# Refining a minibinder against a bacterial ArsR family transcriptional regulator

Target, the ArsR family regulator: MDQELAIEAFAALAQDSRLAIFRLLVREGPGGLPVGEISRQLSIVPSTLSGHLGVLKRARLLKSTRHKREIHYAANLGAMSDLLRFMLEDCCNGRVENCGEIVSLLKSG

Starting binder, 71 residues: SSEMEEMRELAKRLMEKFEKAYEKTGSDRDEMREKFRELREMYKNIDSPEDAVDLIVMLAEFFKFLMKRKS

Co-folded model of the target and the binder:
Amino acid sequence: MDQELAIEAFAALAQDSRLAIFRLLVREGPGGLPVGEISRQLSIVPSTLSGHLGVLKRARLLKSTRHKREIHYAANLGAMSDLLRFMLEDCCNGRVENCGEIVSLLKSG
Amino acid sequence: SSEMEEMRELAKRLMEKFEKAYEKTGSDRDEMREKFRELREMYKNIDSPEDAVDLIVMLAEFFKFLMKRKS
């Protein structure tokens, strides 16, 4: 995963409603949920939910499937592994300067 | 699933590297020390995919902040 894709994914998760949606869909598993059920469980109006789902899907954190008359959304756990691998291999494992910025932040705060 | 197991292993390796980096430099900030303690406890208690998401989110906030400072 390149840096631009990683930034987009992290930015997608850095909003309260989108995080709640992602957590819910991770809990539901591979089958996911239809949009109406997500809206109901999280009390997010459909128009707002549609925007959030678009951001998450564009960041490749969600997958959508058509099931009869409905679109279901499910979490993409492979993307979660890709994000963790990016942090491990590109930030900490071979890029000491990237880890140095994390440490500098903790010291200076 | 195998994806969940891989994610747990990656998170474990990442937490180990963060802990070593944190110990090596030392921190004189009590609030940051407390944050790492919470992160460590969350990692140790990972039992479900939801717990792994919470860990990733905390790590993502740090990473996003670092990328912001580089720009």

The site is a largely helical, hydrophobic surface with arginines along its rim. From binder helix 1, Met7, Leu10, Arg13 and Leu14 lie along a target stretch that includes Met80, Leu84, Met87 and Leu88. From binder helix 3, Val53 meets target Phe22 and Val26, while Phe63 meets target Met87 and Cys91. Binder Glu6, Glu50 and Asp54 form salt bridges with target Arg85, Arg27 and Arg23, respectively.

All structures and binding effects here are computed, not measured, and may be mistaken. Each step edits the baseline, the best design so far, and only improvements are carried forward.

## Step 1: Positions 11 and 66

Changing alanine 11 to arginine and leucine 66 to arginine makes predicted binding weaker. Binder Ala11 only grazes target Leu84, while Leu66 rests against target Glu101 and Ile102. The variant cannot be placed reliably on the target. Long, charged side chains may suit these nonpolar contacts poorly, but neither edit is tested alone.

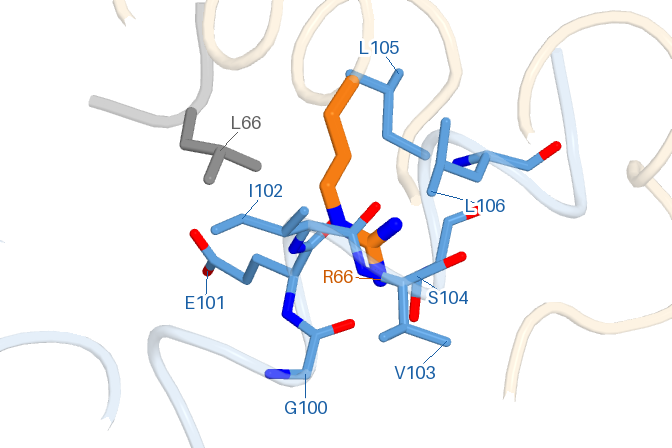
Leucine 66 to arginine, overlaid on the baseline pose, with the old side chain gray, the new one orange and target residues, including Glu101 and Ile102, blue. These views use one predicted model apiece and draw its polar contacts as dashes; the text goes by what most predictions agree on, which may be fewer bonds.

## Step 2: Positions 36 and 63

The pairing of phenylalanine 36 to aspartate with phenylalanine 63 to tyrosine is computed to be unfavorable. Binder Phe63 sits among target Phe10, Phe86, Met87 and Cys91, where a hydroxyl could be costly to bury. Binder Phe36, in helix 2, has no lasting target contact but may support the fold. Either edit could explain why no dependable complex emerges.

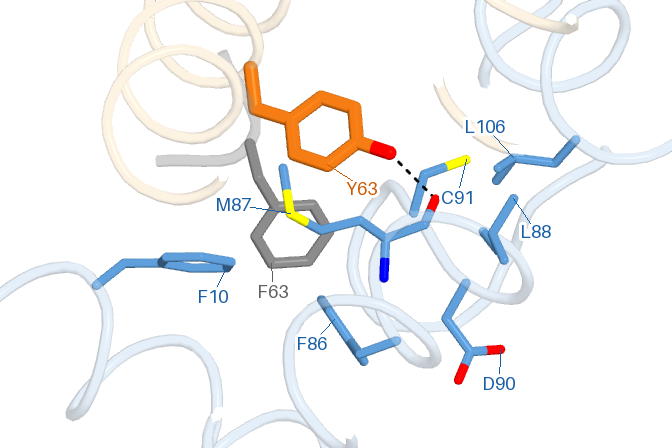
Phenylalanine 63 to tyrosine, near target Phe10, Phe86, Met87 and Cys91.

## Step 3: Positions 25 and 29

With threonine 25 to histidine and arginine 29 to serine, predicted affinity is about unchanged. Binder Thr25 brushes target Lys107, whereas His25 holds no contact, nor does either residue at loop position 29. Binder Phe63 gains target Cys99, and Glu50 loses its salt bridge to target Arg27. The baseline stays.

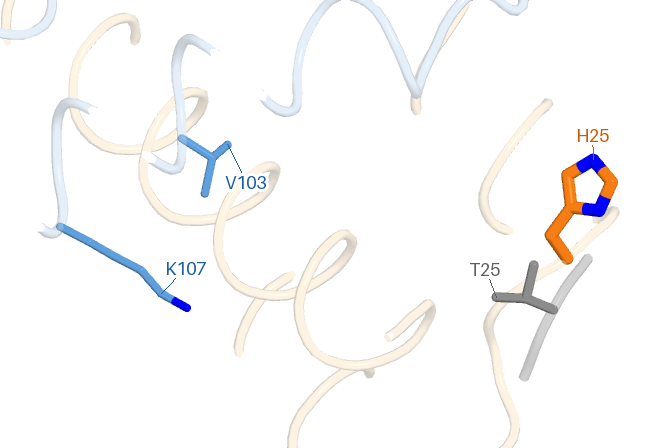
Threonine 25 to histidine, with target Val103 and Lys107.

## Step 4: Position 56

Editing isoleucine 56 to threonine leaves computed binding about level. Binder Ile56 touches target Leu84, and the smaller threonine also reaches target Met80 as the pose shifts. Binder Phe18 trades target Cys92 for Val96, Met7 loses target Leu84, and Lys17 loses its hydrogen bond to target Asn93. Gains and losses may cancel, and the edit is set aside.

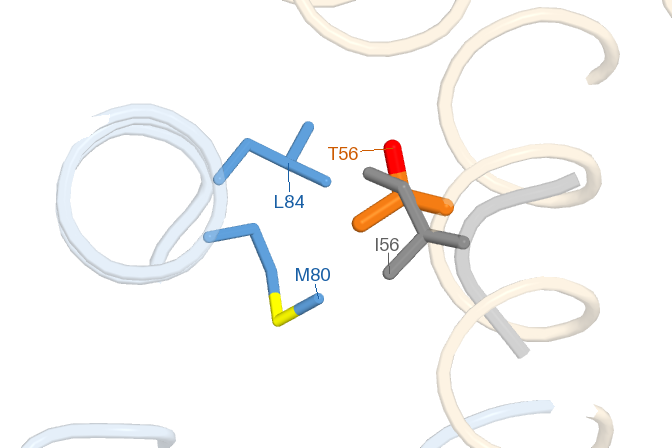
Isoleucine 56 to threonine beside target Met80 and Leu84, with the old binder overlaid on the new pose.

## Step 5: Positions 13 and 49

The variant with arginine 13 to tyrosine and proline 49 to tyrosine is a poorer predicted binder. In the baseline, Arg13 lies against target Leu88 and Pro49 against target Val26; the variant's placement is uncertain. Proline often suits the start of a helix, so replacing it may disturb helix 3, though either bulky ring could be responsible.

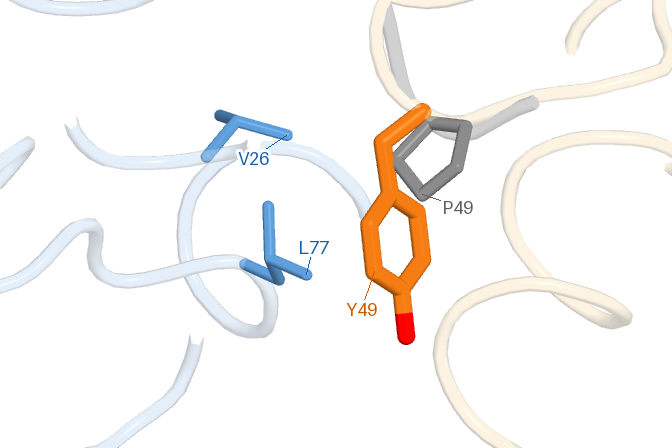
Proline 49 to tyrosine, with target Val26 and Leu77.

## Step 6: Positions 57 and 61

After valine 57 to leucine and glutamate 61 to lysine, predicted affinity rises. The longer Leu57 keeps valine's contact with target Leu19 and adds target Leu106. Binder Lys61 also reaches that leucine, where glutamate had no stable partner. Covering this nonpolar side chain plausibly helps. Elsewhere, binder Met67 gains target Val96 and Glu50 loses its salt bridge to target Arg27. Both edits enter the baseline.

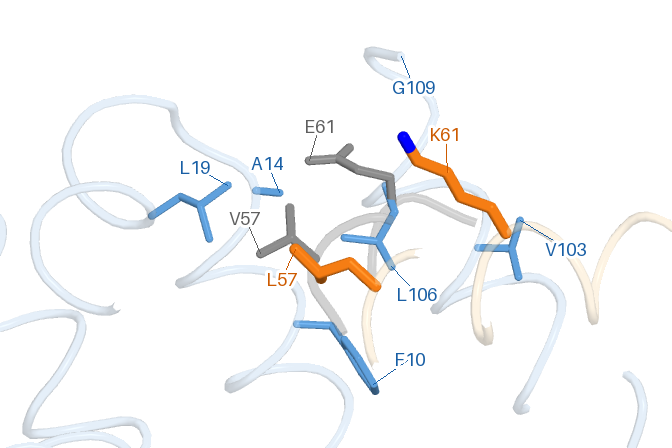
Valine 57 to leucine and glutamate 61 to lysine, near target Phe10, Leu19 and Leu106.

## Step 7: Positions 13 and 49

Arginine 13 to tryptophan, together with proline 49 to valine, sends computed binding sharply down. The original residues touch target Leu88 and Val26, respectively, and the variant has no trustworthy pose. As in step 5, hydrophobic bulk does not appear to replace what this pair supplies.

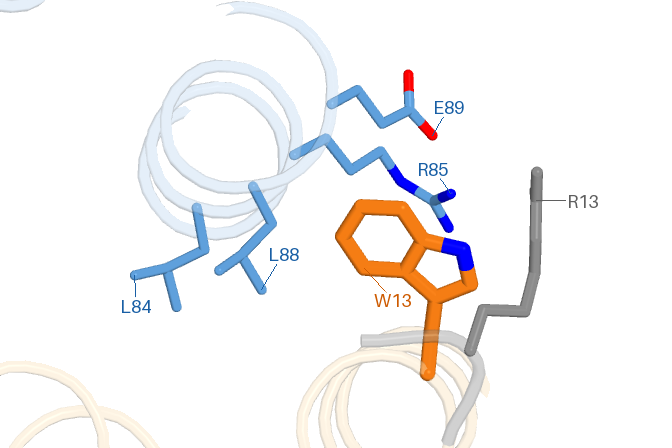
Arginine 13 to tryptophan, with target Leu84, Arg85, Leu88 and Glu89.

## Step 8: Position 63

Changing phenylalanine 63 to isoleucine is computed to be roughly neutral. The ring now contacts target Cys91, Cys92 and Cys99, while isoleucine contacts target Cys91 and Val103. A branched hydrophobic side chain seems an adequate substitute in this setting, but the baseline keeps Phe63.

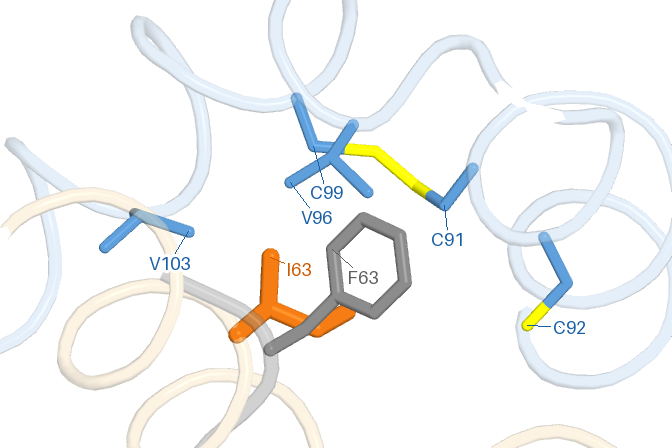
Phenylalanine 63 to isoleucine, among target Cys91, Cys92, Cys99 and Val103.

## Step 9: Position 53

With valine 53 to lysine, predicted binding is far weaker. Binder Val53 nestles among target Phe22, Val26 and Met80, and the lysine variant finds no convincing placement. This hydrophobic patch probably cannot accommodate the longer chain or compensate for taking its charge out of water.

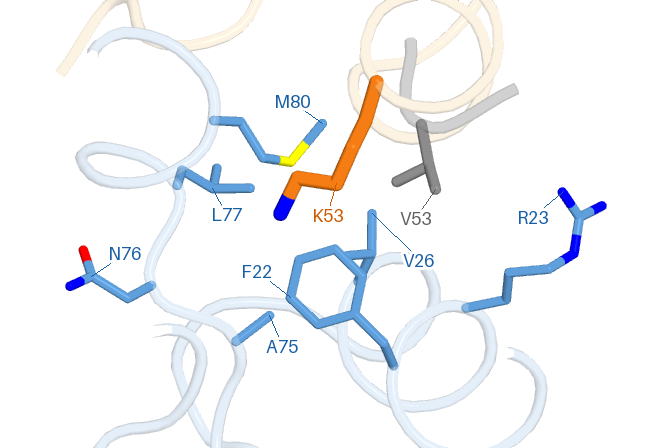
Valine 53 to lysine, overlaid on the baseline pose near target Phe22, Val26 and Met80.

## Step 10: Positions 10 and 61

Combining leucine 10 to lysine with lysine 61 to phenylalanine makes predicted affinity fall steeply. Binder Leu10 contacts target Ser81, Leu84 and Arg85, and Lys61 contacts target Leu106. The new contacts cannot be read with confidence. Lysine at position 10 would bring positive charge near target Arg85, a plausible cost, although the phenylalanine may contribute.

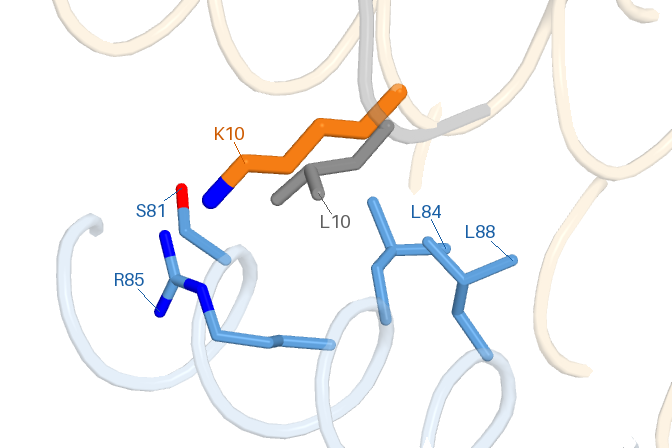
Leucine 10 to lysine, overlaid on the baseline pose near target Ser81, Leu84 and Arg85.

## Step 11: Positions 3 and 10

Glutamate 3 to alanine plus leucine 10 to alanine gives a much poorer predicted binder. Binder Glu3 only skims target Leu77 and Ser81, while Leu10 sits against target Ser81, Leu84 and Arg85. No reliable complex results. Lost leucine packing is the likelier cause, though the pair does not isolate it.

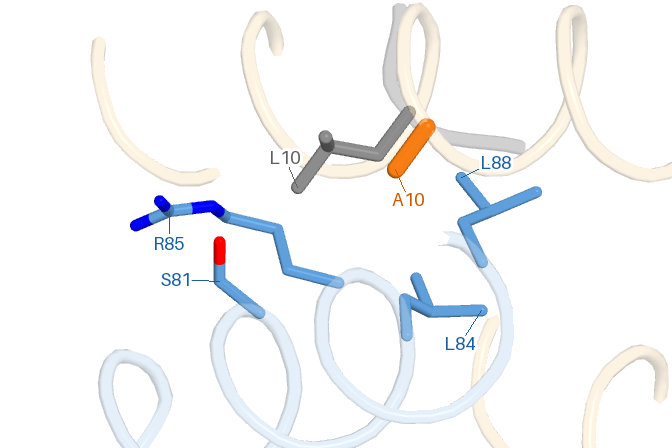
Leucine 10 to alanine, with target Ser81, Leu84, Arg85 and Leu88.

## Step 12: Positions 21 and 71

With alanine 21 to methionine and serine 71 to glutamine, computed binding goes up. Neither position holds a target contact before or after, although binder Ala60 gains one with target Phe10. The contacts offer no direct explanation. Both edits are carried forward.

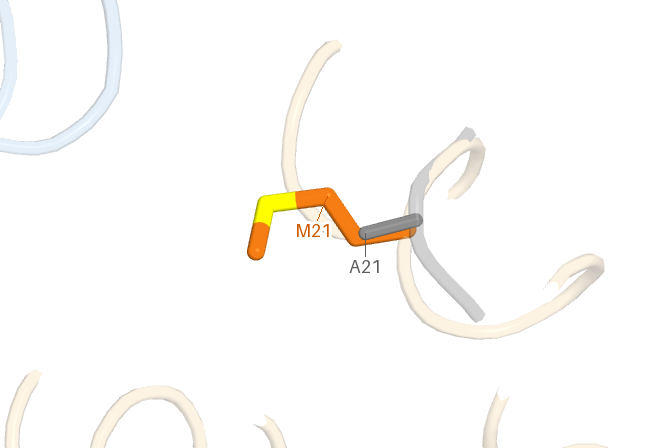
Alanine 21 to methionine, with the old binder overlaid on the new pose and no target residue close enough to draw.

## Step 13: Positions 3 and 65

Changing glutamate 3 to glycine and phenylalanine 65 to tyrosine is computed to be unfavorable. Binder Glu3 now rests on target Leu77, whereas glycine merely grazes target Ser81 and may loosen the helix. Binder Tyr65 lacks phenylalanine's faint contact with target Gly109. Binder Ile56 and Ala60 also lose target Leu83 and Phe10, respectively.

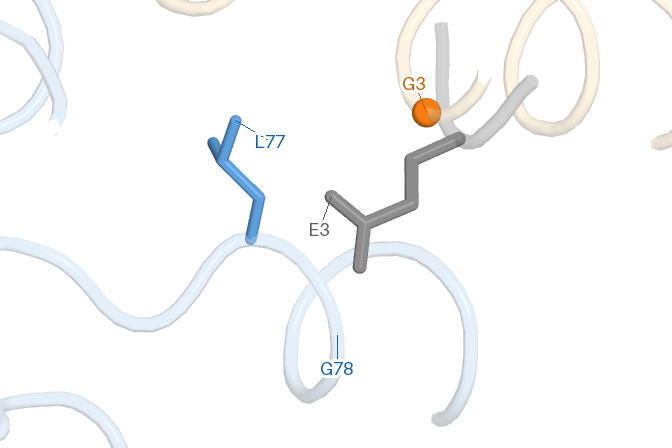
Glutamate 3 to glycine, with target Leu77 and Gly78.

## Step 14: Positions 13 and 50

Arginine 13 to valine with glutamate 50 to aspartate leaves predicted binding much weaker. Binder Arg13 covers target Leu88, and Glu50 lies against target Arg23 and Arg27. The variant's pose is unresolved. Both replacements are shorter and less suited to a helix, so lost reach or stability could matter.

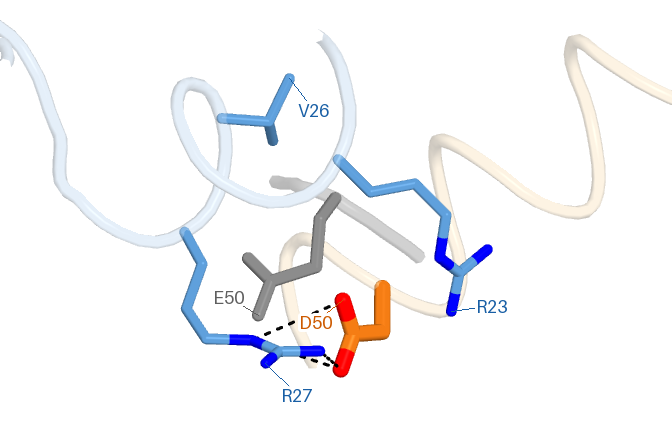
Glutamate 50 to aspartate, with target Arg23, Val26 and Arg27.

## Step 15: Position 13

On changing arginine 13 to glutamate alone, predicted affinity falls sharply. Glutamate still touches target Leu88, so that contact is not enough. Binder Ile56 and Leu57 lose target Leu83 and Leu13, respectively, while Pro49 gains target Leu77. Every replacement tried at position 13 removes a positive charge, which may matter near target Glu89, although no salt bridge is seen there.

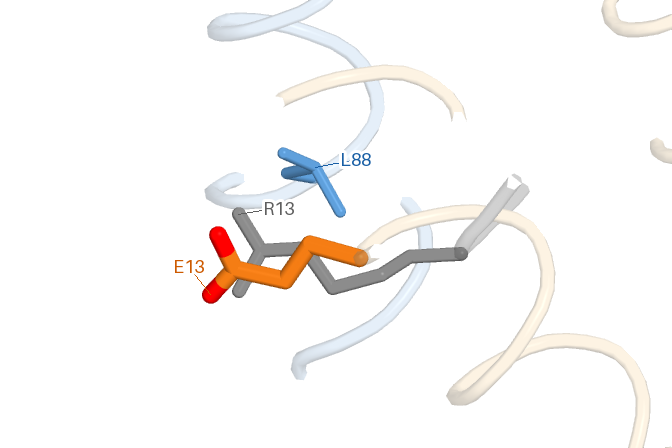
Arginine 13 to glutamate, beside target Leu88.

## Step 16: Positions 29 and 70

The variant with arginine 29 to aspartate and lysine 70 to methionine is a better predicted binder. Neither position engages the target consistently in either design, and binder Ile56 loses target Leu83, so contacts do not explain the gain. An effect on overall charge or the binder's fold is possible. Both edits join the baseline.

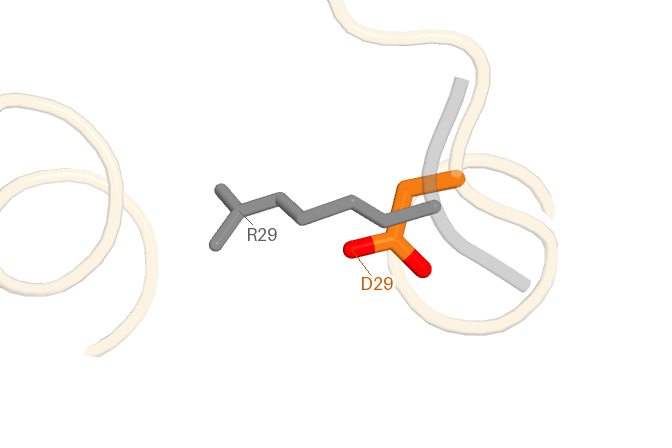
Arginine 29 to aspartate, with the old binder overlaid on the new pose and no target residue within drawing range.

## Step 17: Position 56

Isoleucine 56 to threonine, applied to the current baseline, makes predicted binding stronger. Isoleucine contacts target Phe10, Met80 and Leu84, and threonine keeps the latter two. Binder Met7 gains target Leu77, Phe63 gains target Met87, and Leu57 trades target Leu13 and Leu19 for Met80. Binder Lys17 loses its hydrogen bond to target Asn93.

The edit is kept. Since it is neutral in step 4, its value apparently depends on how the rest of the binder settles around the smaller side chain.

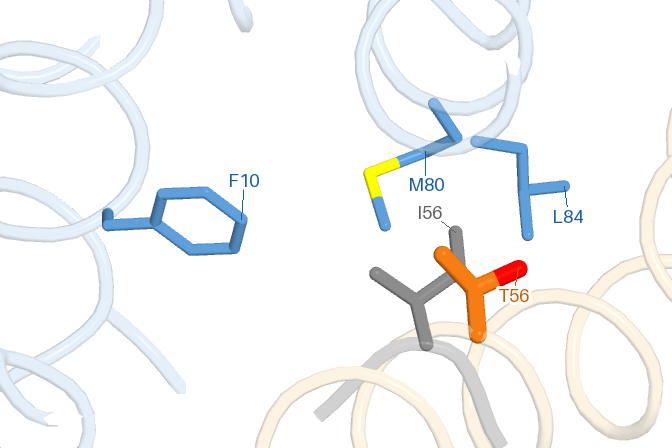
Isoleucine 56 to threonine, with target Phe10, Met80 and Leu84.

## Step 18: Positions 49 and 63

With proline 49 to glutamate and phenylalanine 63 to isoleucine, computed binding goes down steeply. Binder Glu49 retains proline's contact with target Leu77. Binder Ile63 keeps target Met87 and Val103 but loses target Cys91 and Cys92. Among other shifts, binder Met21 loses target Cys92, and Leu57 trades target Met80 for Leu19. Step 8 casts suspicion on the proline edit, but the baseline has since changed, so either could be responsible.

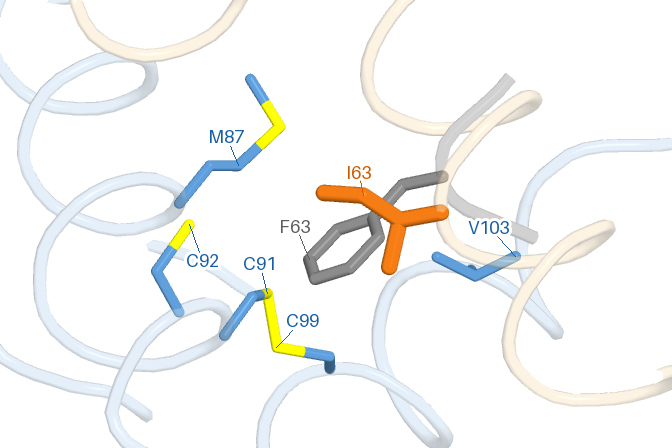
Phenylalanine 63 to isoleucine, near target Met87, Cys91, Cys92 and Val103.

## The resulting design and what the target favors

The best design comes from step 17: SSEMEEMRELAKRLMEKFEKMYEKTGSDDDEMREKFRELREMYKNIDSPEDAVDLTLMLAKFFKFLMKRMQ

It carries Met21, Asp29, Thr56, Leu57, Lys61, Met70 and Gln71, and its predicted binding is far stronger than that of the start, with a confidently modelled interface.

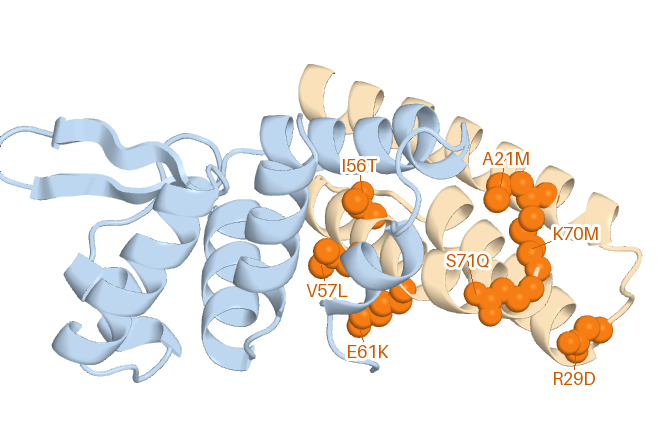
The final complex, with the target pale blue, the binder pale orange and side chains that differ from the start as orange spheres.

The predictions favor a hydrophobic face built from two binder helices. On helix 1, Met7, Leu10 and Leu14 cover the target surface around Leu84 and Leu88. On helix 3, compact Val53 fits target Phe22, Val26 and Met80, while nonpolar Phe63 meets target Met87, Cys91, Cys92 and Val103. Binder Leu57 and Lys61 have the length to reach target Leu106, and the smaller Thr56 helps in a suitable background.

At the rim, the favored design keeps Arg13, and its acidic Glu6, Glu50 and Asp54 pair with the target's arginines. The clearest things to avoid are lysine at binder position 53 and glutamate at 13. Paired edits also argue, less directly, against shrinking or charging binder Leu10, replacing Pro49 or adding a hydroxyl to Phe63.